# A nanobody against 5-hydroxyisourate hydrolase: review of the interface

This site on 5-hydroxyisourate hydrolase mixes two kinds of chemistry. Exposed leucines and a tyrosine lie among histidines, threonines, an aspartate, an arginine and the chain's terminal serine. A binder has to cover the nonpolar patches while leaving the polar groups access to water or to new hydrogen-bond partners.

Target sequence: MSGATTSGATTSHLTTHVLDTATGTPAVGVEVVLERVGTPTPVATGTTDADGRVTRLGPDVLEPGTYLLRFATGAWYAASDTPTIFPEVCVTLTLDDPARHYHVPLLLSPFAYSTYRGS

Starting nanobody: QVQLQESGGGLVQAGGSLRLSCTTSGFISDEDLLSWFRQAPGEEREFVGAILSVIGFIDYADSVKGRFTISRDNAKNTFYLQMNSLKTEDTAVYYCARYSLSYDANGNQVWGQGTQVTVSS

Co-folded model of the target and the binder:
């Protein structure tokens, strides 16, 4: 199960992390939106910090359900005039365990990405 | 705090091979992105390659693809850059780096101090 260290009130149920694999450095300033499927209003929004992380993206406990985690990758690459095939990366997730922390990193380059459930 | 140290650099003739080592002061997690970079005189540091074992991620710069290979030995807290078919343009100081992707880790990338590789014609 998750290796969360006494992560208290400062860490949301879902967190993410974006790494620019072309440079090996954190992807700073990526806009991220968390939505629940079937709900027009986003659950939360955030922006990756200097370490490429969003440590507060929504509440401490999410209602069980299916969520969309959306990364504004096109806008991020446009700021450096970098072509990409990803105007957005959107990851559909089942988040159904209130006792489990969900960390979902994104390894991002202009023409490829990887994502997974981290610890 | 993790510390990294490169070794194995040196002088080699074009077409030759070298293996660089990066020894870490602590355990290497499968969620650590393990990377090599290089910097030639007067140039910016450039990406060489990286691996992330937890998902089988492997990436190399186009300029080294097919010639360089990253591997790791967890028992020795060490990862490697095997460099084959070396060219004079591979001459640079090579740096290893490690980045933890776990949710509770400090996000700072940790760098080694570098090792010189010189490829002579």
């Amino acid at each position: 199960m998750s290796g969360a260290t006494t992560s208290g009130a400062t860490t949301s149920h879902l967190t993410t992390h974006v790494l620019d694999t072309a440079t090996g450095t954190p992807a700073v300033g990526v806009e991220v939106v968390l939505e629940r499927v079937g709900t027009p209003t986003p659950v939360a929004t955030g922006t990756t910090d200097a370490d490429g992380r969003v440590t507060r993206l929504g509440p401490d406990v999410l209602e069980p359900g299916t969520y969309l985690l959306r990364f504004a990758t096109g806008a991020w690459y446009a700021a450096s005039d970098t072509p990409t095939i990803f105007p957005e990366v959107c990851v559909t997730l089942t988040l159904d365990d209130p006792a489990r922390h969900y960390h979902v990193p994104l390894l991002l380059s202009p023409f490829a990405y990887s994502t997974y459930r981290g610890s | 705090q993790v510390q990294l140290q490169e070794s194995g650099g040196g002088l080699v003739q074009a077409g030759g091979s070298l293996r660089l080592s990066c020894t870490t002061s602590g355990f290497i997690s499968d969620e650590d992105l393990l990377s090599w970079f290089r910097q030639a005189p007067g140039e910016e540091r450039e990406f060489v390659g990286a691996i992330l074992s937890v998902i089988g991620f492997i990436d190399y710069a186009d300029s080294v693809k097919g010639r360089f290979t990253i591997s790791r030995d967890n028992a020795k807290n060490t990862f490697y850059l095997q460099m084959n078919s070396l060219k004079t343009e591979d001459t640079a100081v090579y740096y290893c780096a490690r980045y933890s992707l776990s949710y509770d880790a400090n996000g700072n990338q940790v760098w080694g101090q570098g090792t010189q590789v010189t490829v002579s014609s």

All structures and effects described here are predictions from a model, and none has been checked by experiment. Residues are numbered sequentially along each chain, with no antibody scheme, and belong to the nanobody unless identified as the target's. Each mutant is made from and compared with the reference, the best design up to that point.

## The CDR1 and CDR3 contacts

The first mutant combines E31H, F57D, Y99K and D104Y, and is expected to be a much weaker binder. In the reference, E31 hydrogen-bonds to target S119, F57 lies against target T21 and L107, and Y99 covers target H17, L19 and P26. D104 only grazes target R53. The mutant cannot be placed reliably. Putting charges against two largely nonpolar patches is a plausible cause, but no mutation is isolated.

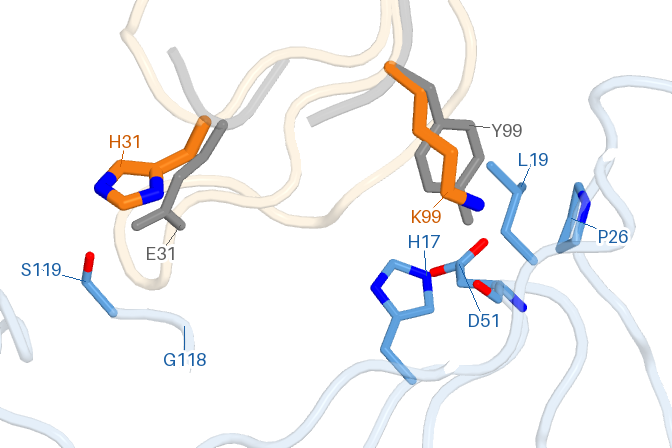
Y99K and E31H, laid onto the reference pose near target H17, L19, D51 and S119, with old side chains gray, new ones orange and target residues blue. Dashes in these pictures mark polar contacts in a single prediction; a bond that most other predictions lack is treated as absent in the text.

Together, E31L, V54M, Y103L and Q109Y are predicted to diminish binding sharply. The model again settles on no dependable arrangement, so only the old contacts can be read. Leucine cannot reproduce the side-chain hydrogen bonds from E31 to target S119, and Y103L removes a ring that rests against target T11, H101, H103 and S119. The contact of V54 with target Y116 and the bond from Q109 to the target G24 backbone may also suffer.

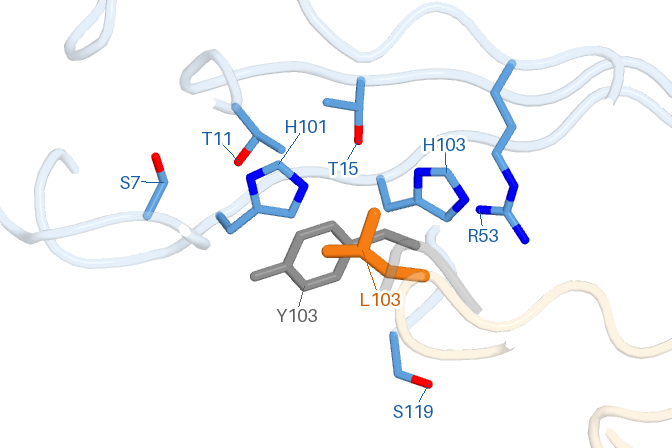
Y103L among target T11, H101, H103 and S119.

## CDR2 beside target T21 and L107

F57R alone leaves predicted binding about the same and is not kept. Phenylalanine's packing against target T21 and L107 gives way to a hydrogen bond from arginine to target S114, and framework F37 loses touch with target G24. The polar gain seems to offset the lost packing.

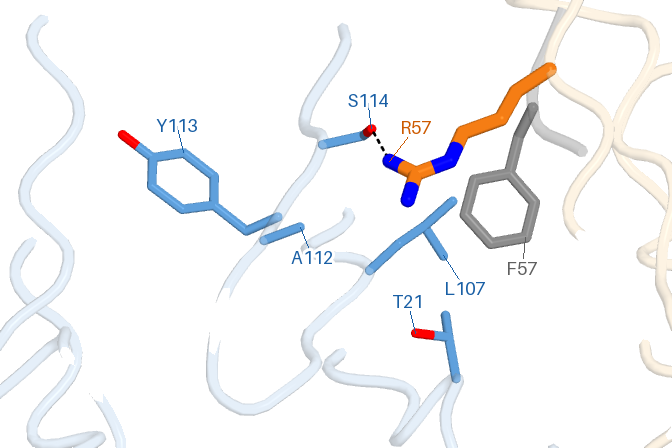
F57R beside target T21, L107 and S114.

## The surface from target L19 to S119

With Y99I and S100Y, the nanobody is expected to be a stronger binder, and this mutant becomes the reference. I99 gives up tyrosine's hydrogen bonds to target H17 and the D51 backbone, and sits against target L19 and G24. Position 100 keeps its backbone bond to target R53. Nearby, L101 moves from target H17 to L19 and N108 gains a bond to target D51, while L33 loosens from target L19 and Y103 from target R53. The benefit may come from this resettling of the loop, though neither mutation can be credited alone.

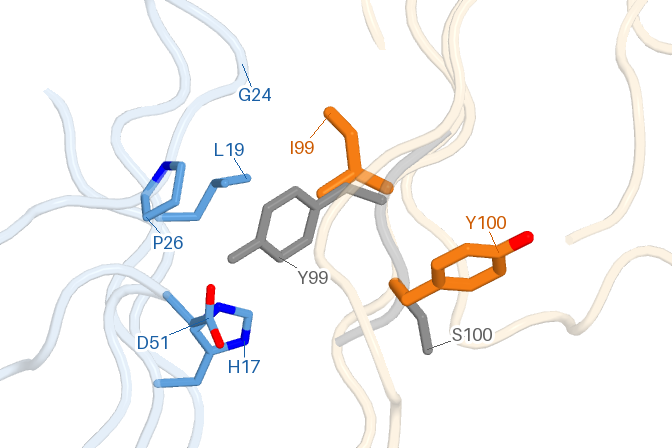
Y99I and S100Y with target H17, L19, G24, P26 and D51.

E31T is predicted to diminish binding greatly. Glutamate hydrogen-bonds to both the side chain and the backbone of target S119, and with threonine in its place no reliable complex emerges. Threonine is polar too, so the missing property is probably reach, charge or both. The loss of E31 could also account for the first two mutants.

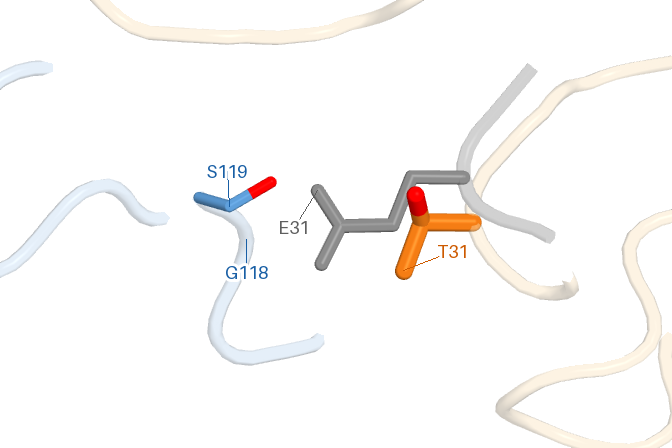
E31T next to target G118 and S119.

The pair S102R and N106D is predicted to boost binding, and both mutations are carried forward. R102 makes the same backbone bond to target R53 as serine, and position 106 has no lasting target contact before or after. The contacts do not explain the gain.

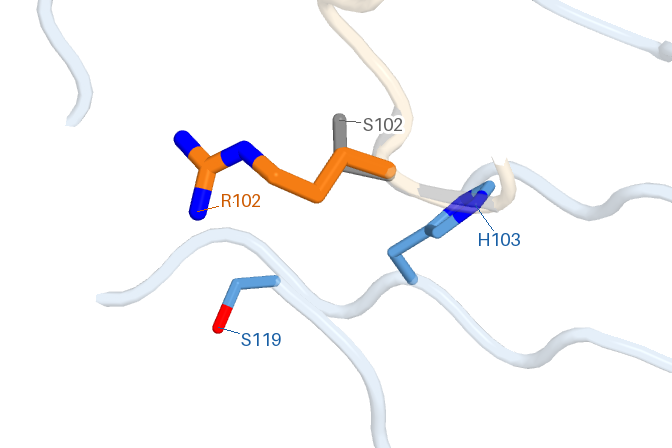
S102R near target H103 and S119.

A mutant carrying I99K and L101Y is expected to be a far weaker binder. In the reference, I99 touches target L19 and G24, while L101 touches target L107 and bonds through its backbone to target H103. The mutant's placement is too uncertain to interpret. Lysine may pay heavily for shedding water beside a leucine, and tyrosine may crowd position 101.

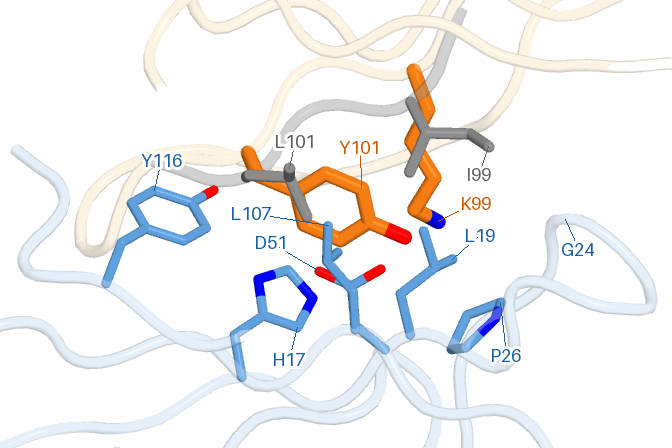
I99K and L101Y amid target H17, L19, G24, L107 and Y116.

L33Y is predicted to boost binding and joins the reference. Leucine only brushes target L19 and T21, whereas tyrosine lies against target L19 and G24. Framework F47 gains contact with target T23 and G24, and L52 with target L107, although F57, I99 and L101 each give up some packing. The larger ring probably fills space that leucine leaves open.

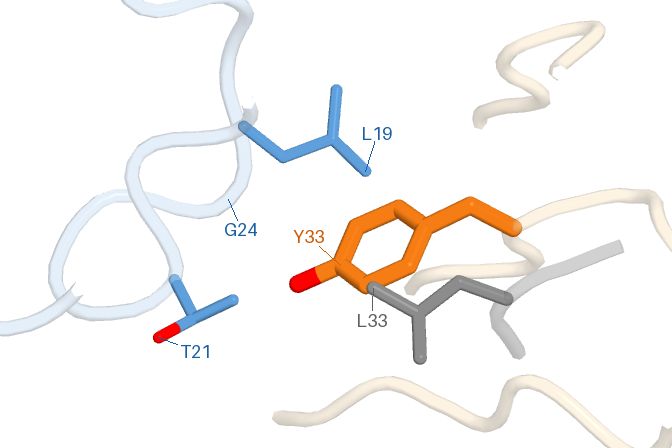
L33Y facing target L19, T21 and G24.

## CDR2 and the CDR3 backbone along target R53

Combining D59G with Y100R makes no appreciable difference to predicted binding, so the reference stands. Glycine loses only a marginal contact with target T21, and R100 keeps the backbone bond to target R53. The backbones of Y103 and A105 gain bonds to that arginine, but D106 comes close to the like-charged target D51. These effects may cancel.

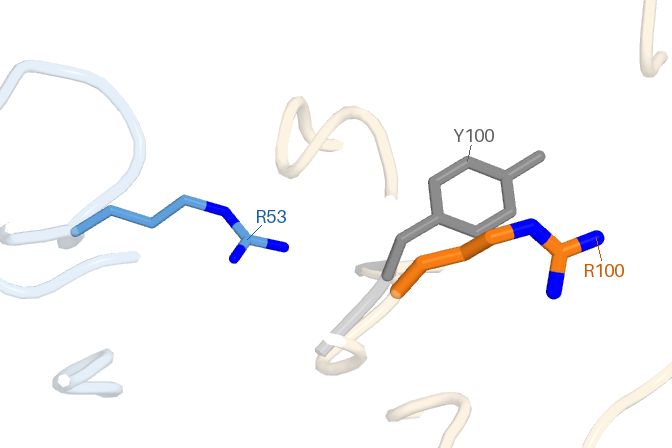
Y100R alongside target R53.

The mutant with F57R, Y100S, A105E and Q109M is expected to be a stronger binder and becomes the reference. Here R57 hydrogen-bonds to target T21 and S114 while retaining the packing on target T21 and L107. S100 preserves its backbone bond to target R53, and the backbones of E105 and Y103 add theirs. M109 stays against target T25 but loses glutamine's bond to target G24 and contact with P26.

Arginine's mix of packing and polar bonding may help, as may the fuller engagement of target R53. Because F57R alone is neutral in the starting design, the gain cannot be assigned to it.

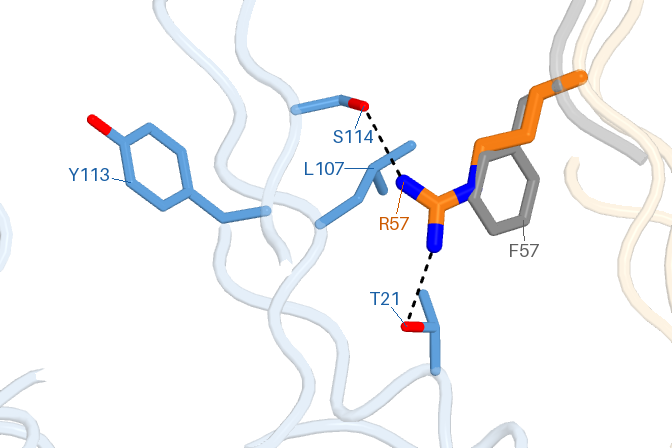
F57R with target T21, L107, Y113 and S114.

## Target H101 and H103, and the L107 and Y116 patch

Introducing Y33P, L52I, I55F and Y103E is predicted to diminish binding severely. P33 keeps target L19 but loses G24, and I52 keeps target L107 but loses Y116. F55 spreads across target L107, S114 and Y116, while E103 forms hydrogen bonds to target T15 and H101. New contacts evidently do not guarantee a better design. Proline may distort CDR1, and partly burying a carboxylate in place of a ring may cost more than its bonds return.

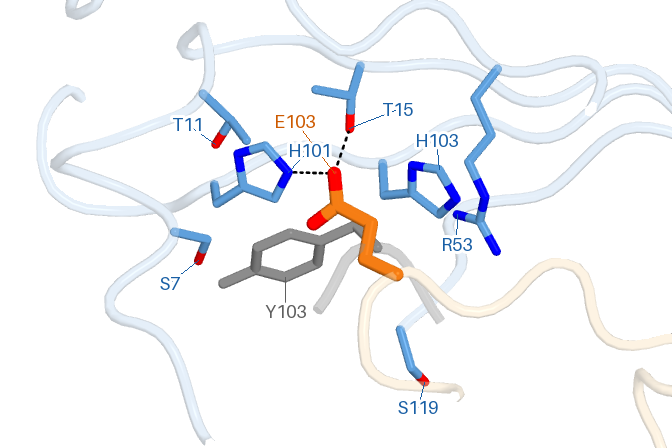
Y103E among target T15, R53, H101, H103 and S119.

Y103F is expected to bind about as well as the reference, which keeps tyrosine. Phenylalanine preserves the packing against target H101, H103 and S119, along with the backbone bonds to target R53 and S119. The hydroxyl therefore appears dispensable.

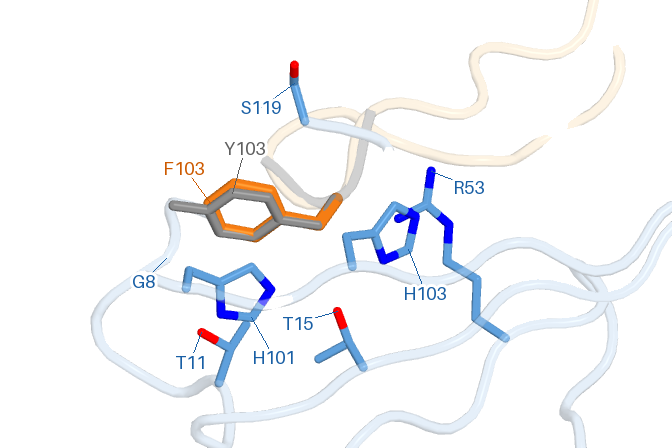
Y103F with target R53, H101, H103 and S119.

Predicted binding holds steady under R102N and N108R, and neither is adopted. N102 maintains the backbone bond to target R53 and adds contact with target S119. Position 108 only skims target D51 with either side chain, and D106 again approaches that aspartate. Serine, arginine and asparagine all support the bond at 102, as suits an interaction made by the main chain.

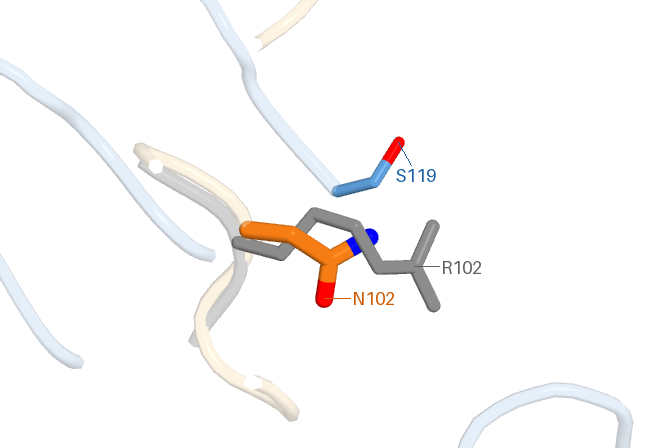
R102N beside target S119.

R57Y is predicted neither to boost nor to diminish binding, so arginine stays. Tyrosine covers target T21 and L107 without arginine's hydrogen bonds to target T21 and S114. As with F57R alone, aromatic packing seems a fair exchange for what arginine offers.

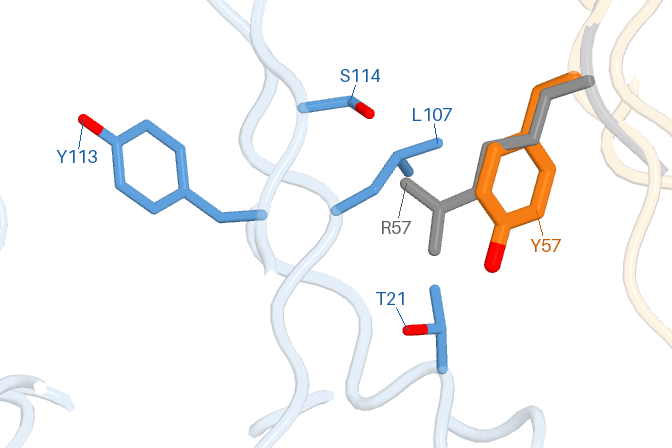
R57Y near target T21, L107 and S114.

L52M with Y103T is expected to give a weaker binder. Methionine retains leucine's contacts with target L107 and Y116. T103 hydrogen-bonds to target H101 and the S119 backbone, but loses the packing on target H103 and S119 and the backbone bond to target R53. The contacts point to the missing ring as the likelier cause, although L52M may contribute.

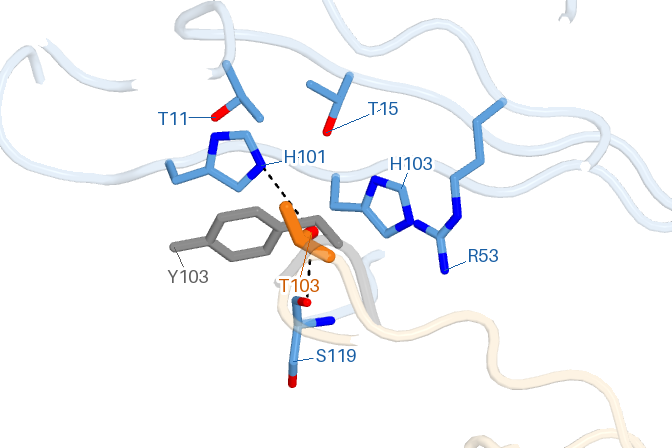
Y103T surrounded by target R53, H101, H103 and S119.

Pairing L52W with R57T is predicted to diminish binding. Tryptophan keeps target L107 and Y116 and reaches S114, but T57 makes no sustained contact, giving up arginine's bonds and packing. I55 also loses target Y116, and Y103 its backbone bond to target R53. Threonine is probably too short, and the bulky indole may displace its neighbours; the two effects cannot be separated.

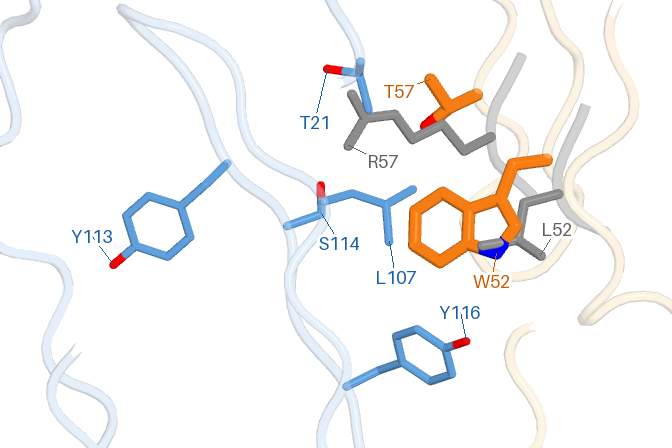
L52W and R57T with target T21, L107, S114 and Y116.

## The whole interface

The best design is the reference established by F57R, Y100S, A105E and Q109M, and it is expected to be a much stronger binder than the starting nanobody. It carries L33Y, F57R, Y99I, S102R, A105E, N106D and Q109M, with position 100 back at serine. Its interface is modelled with confidence.

Final sequence: QVQLQESGGGLVQAGGSLRLSCTTSGFISDEDYLSWFRQAPGEEREFVGAILSVIGRIDYADSVKGRFTISRDNAKNTFYLQMNSLKTEDTAVYYCARISLRYDEDGNMVWGQGTQVTVSS

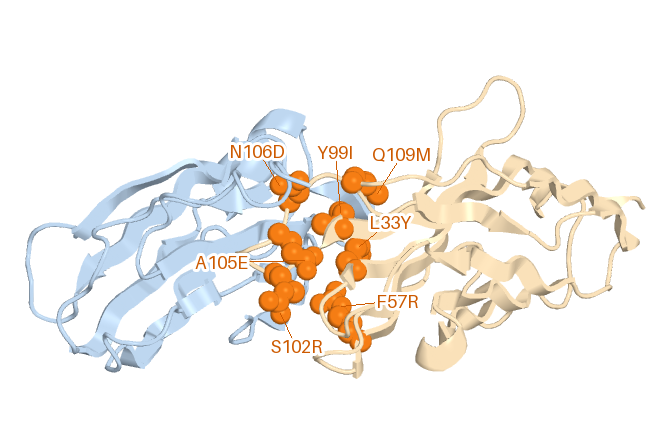
The final complex, with the target pale blue, the nanobody pale orange and side chains that differ from the start as orange spheres.

At the target's terminal S119, the predictions favor glutamate at nanobody position 31, where threonine alone is enough to cause a large predicted loss. They also favor tyrosine or phenylalanine at 103, against target H101 and H103. Every nonaromatic replacement there fares worse, though always alongside other mutations.

Over target L19 and its neighbours, the preferred arrangement is tyrosine at 33, nonpolar I99 and L101, and support from framework F37 and F47. The target's L107 and Y116 patch suits the aliphatic L52, V54 and I55, bordered by arginine or an aromatic residue at 57. Target R53 is held by the CDR3 backbone at 100, 102, 103 and 105, so loop shape probably matters more than the particular side chains at 100 and 102.

The predictions argue most directly against replacing E31. With less certainty, because the evidence comes from combined mutations, they also disfavor lysine at 99, loss of the ring at 103, proline at 33, short polar residues at 57, and extra bulk at 52 or 101.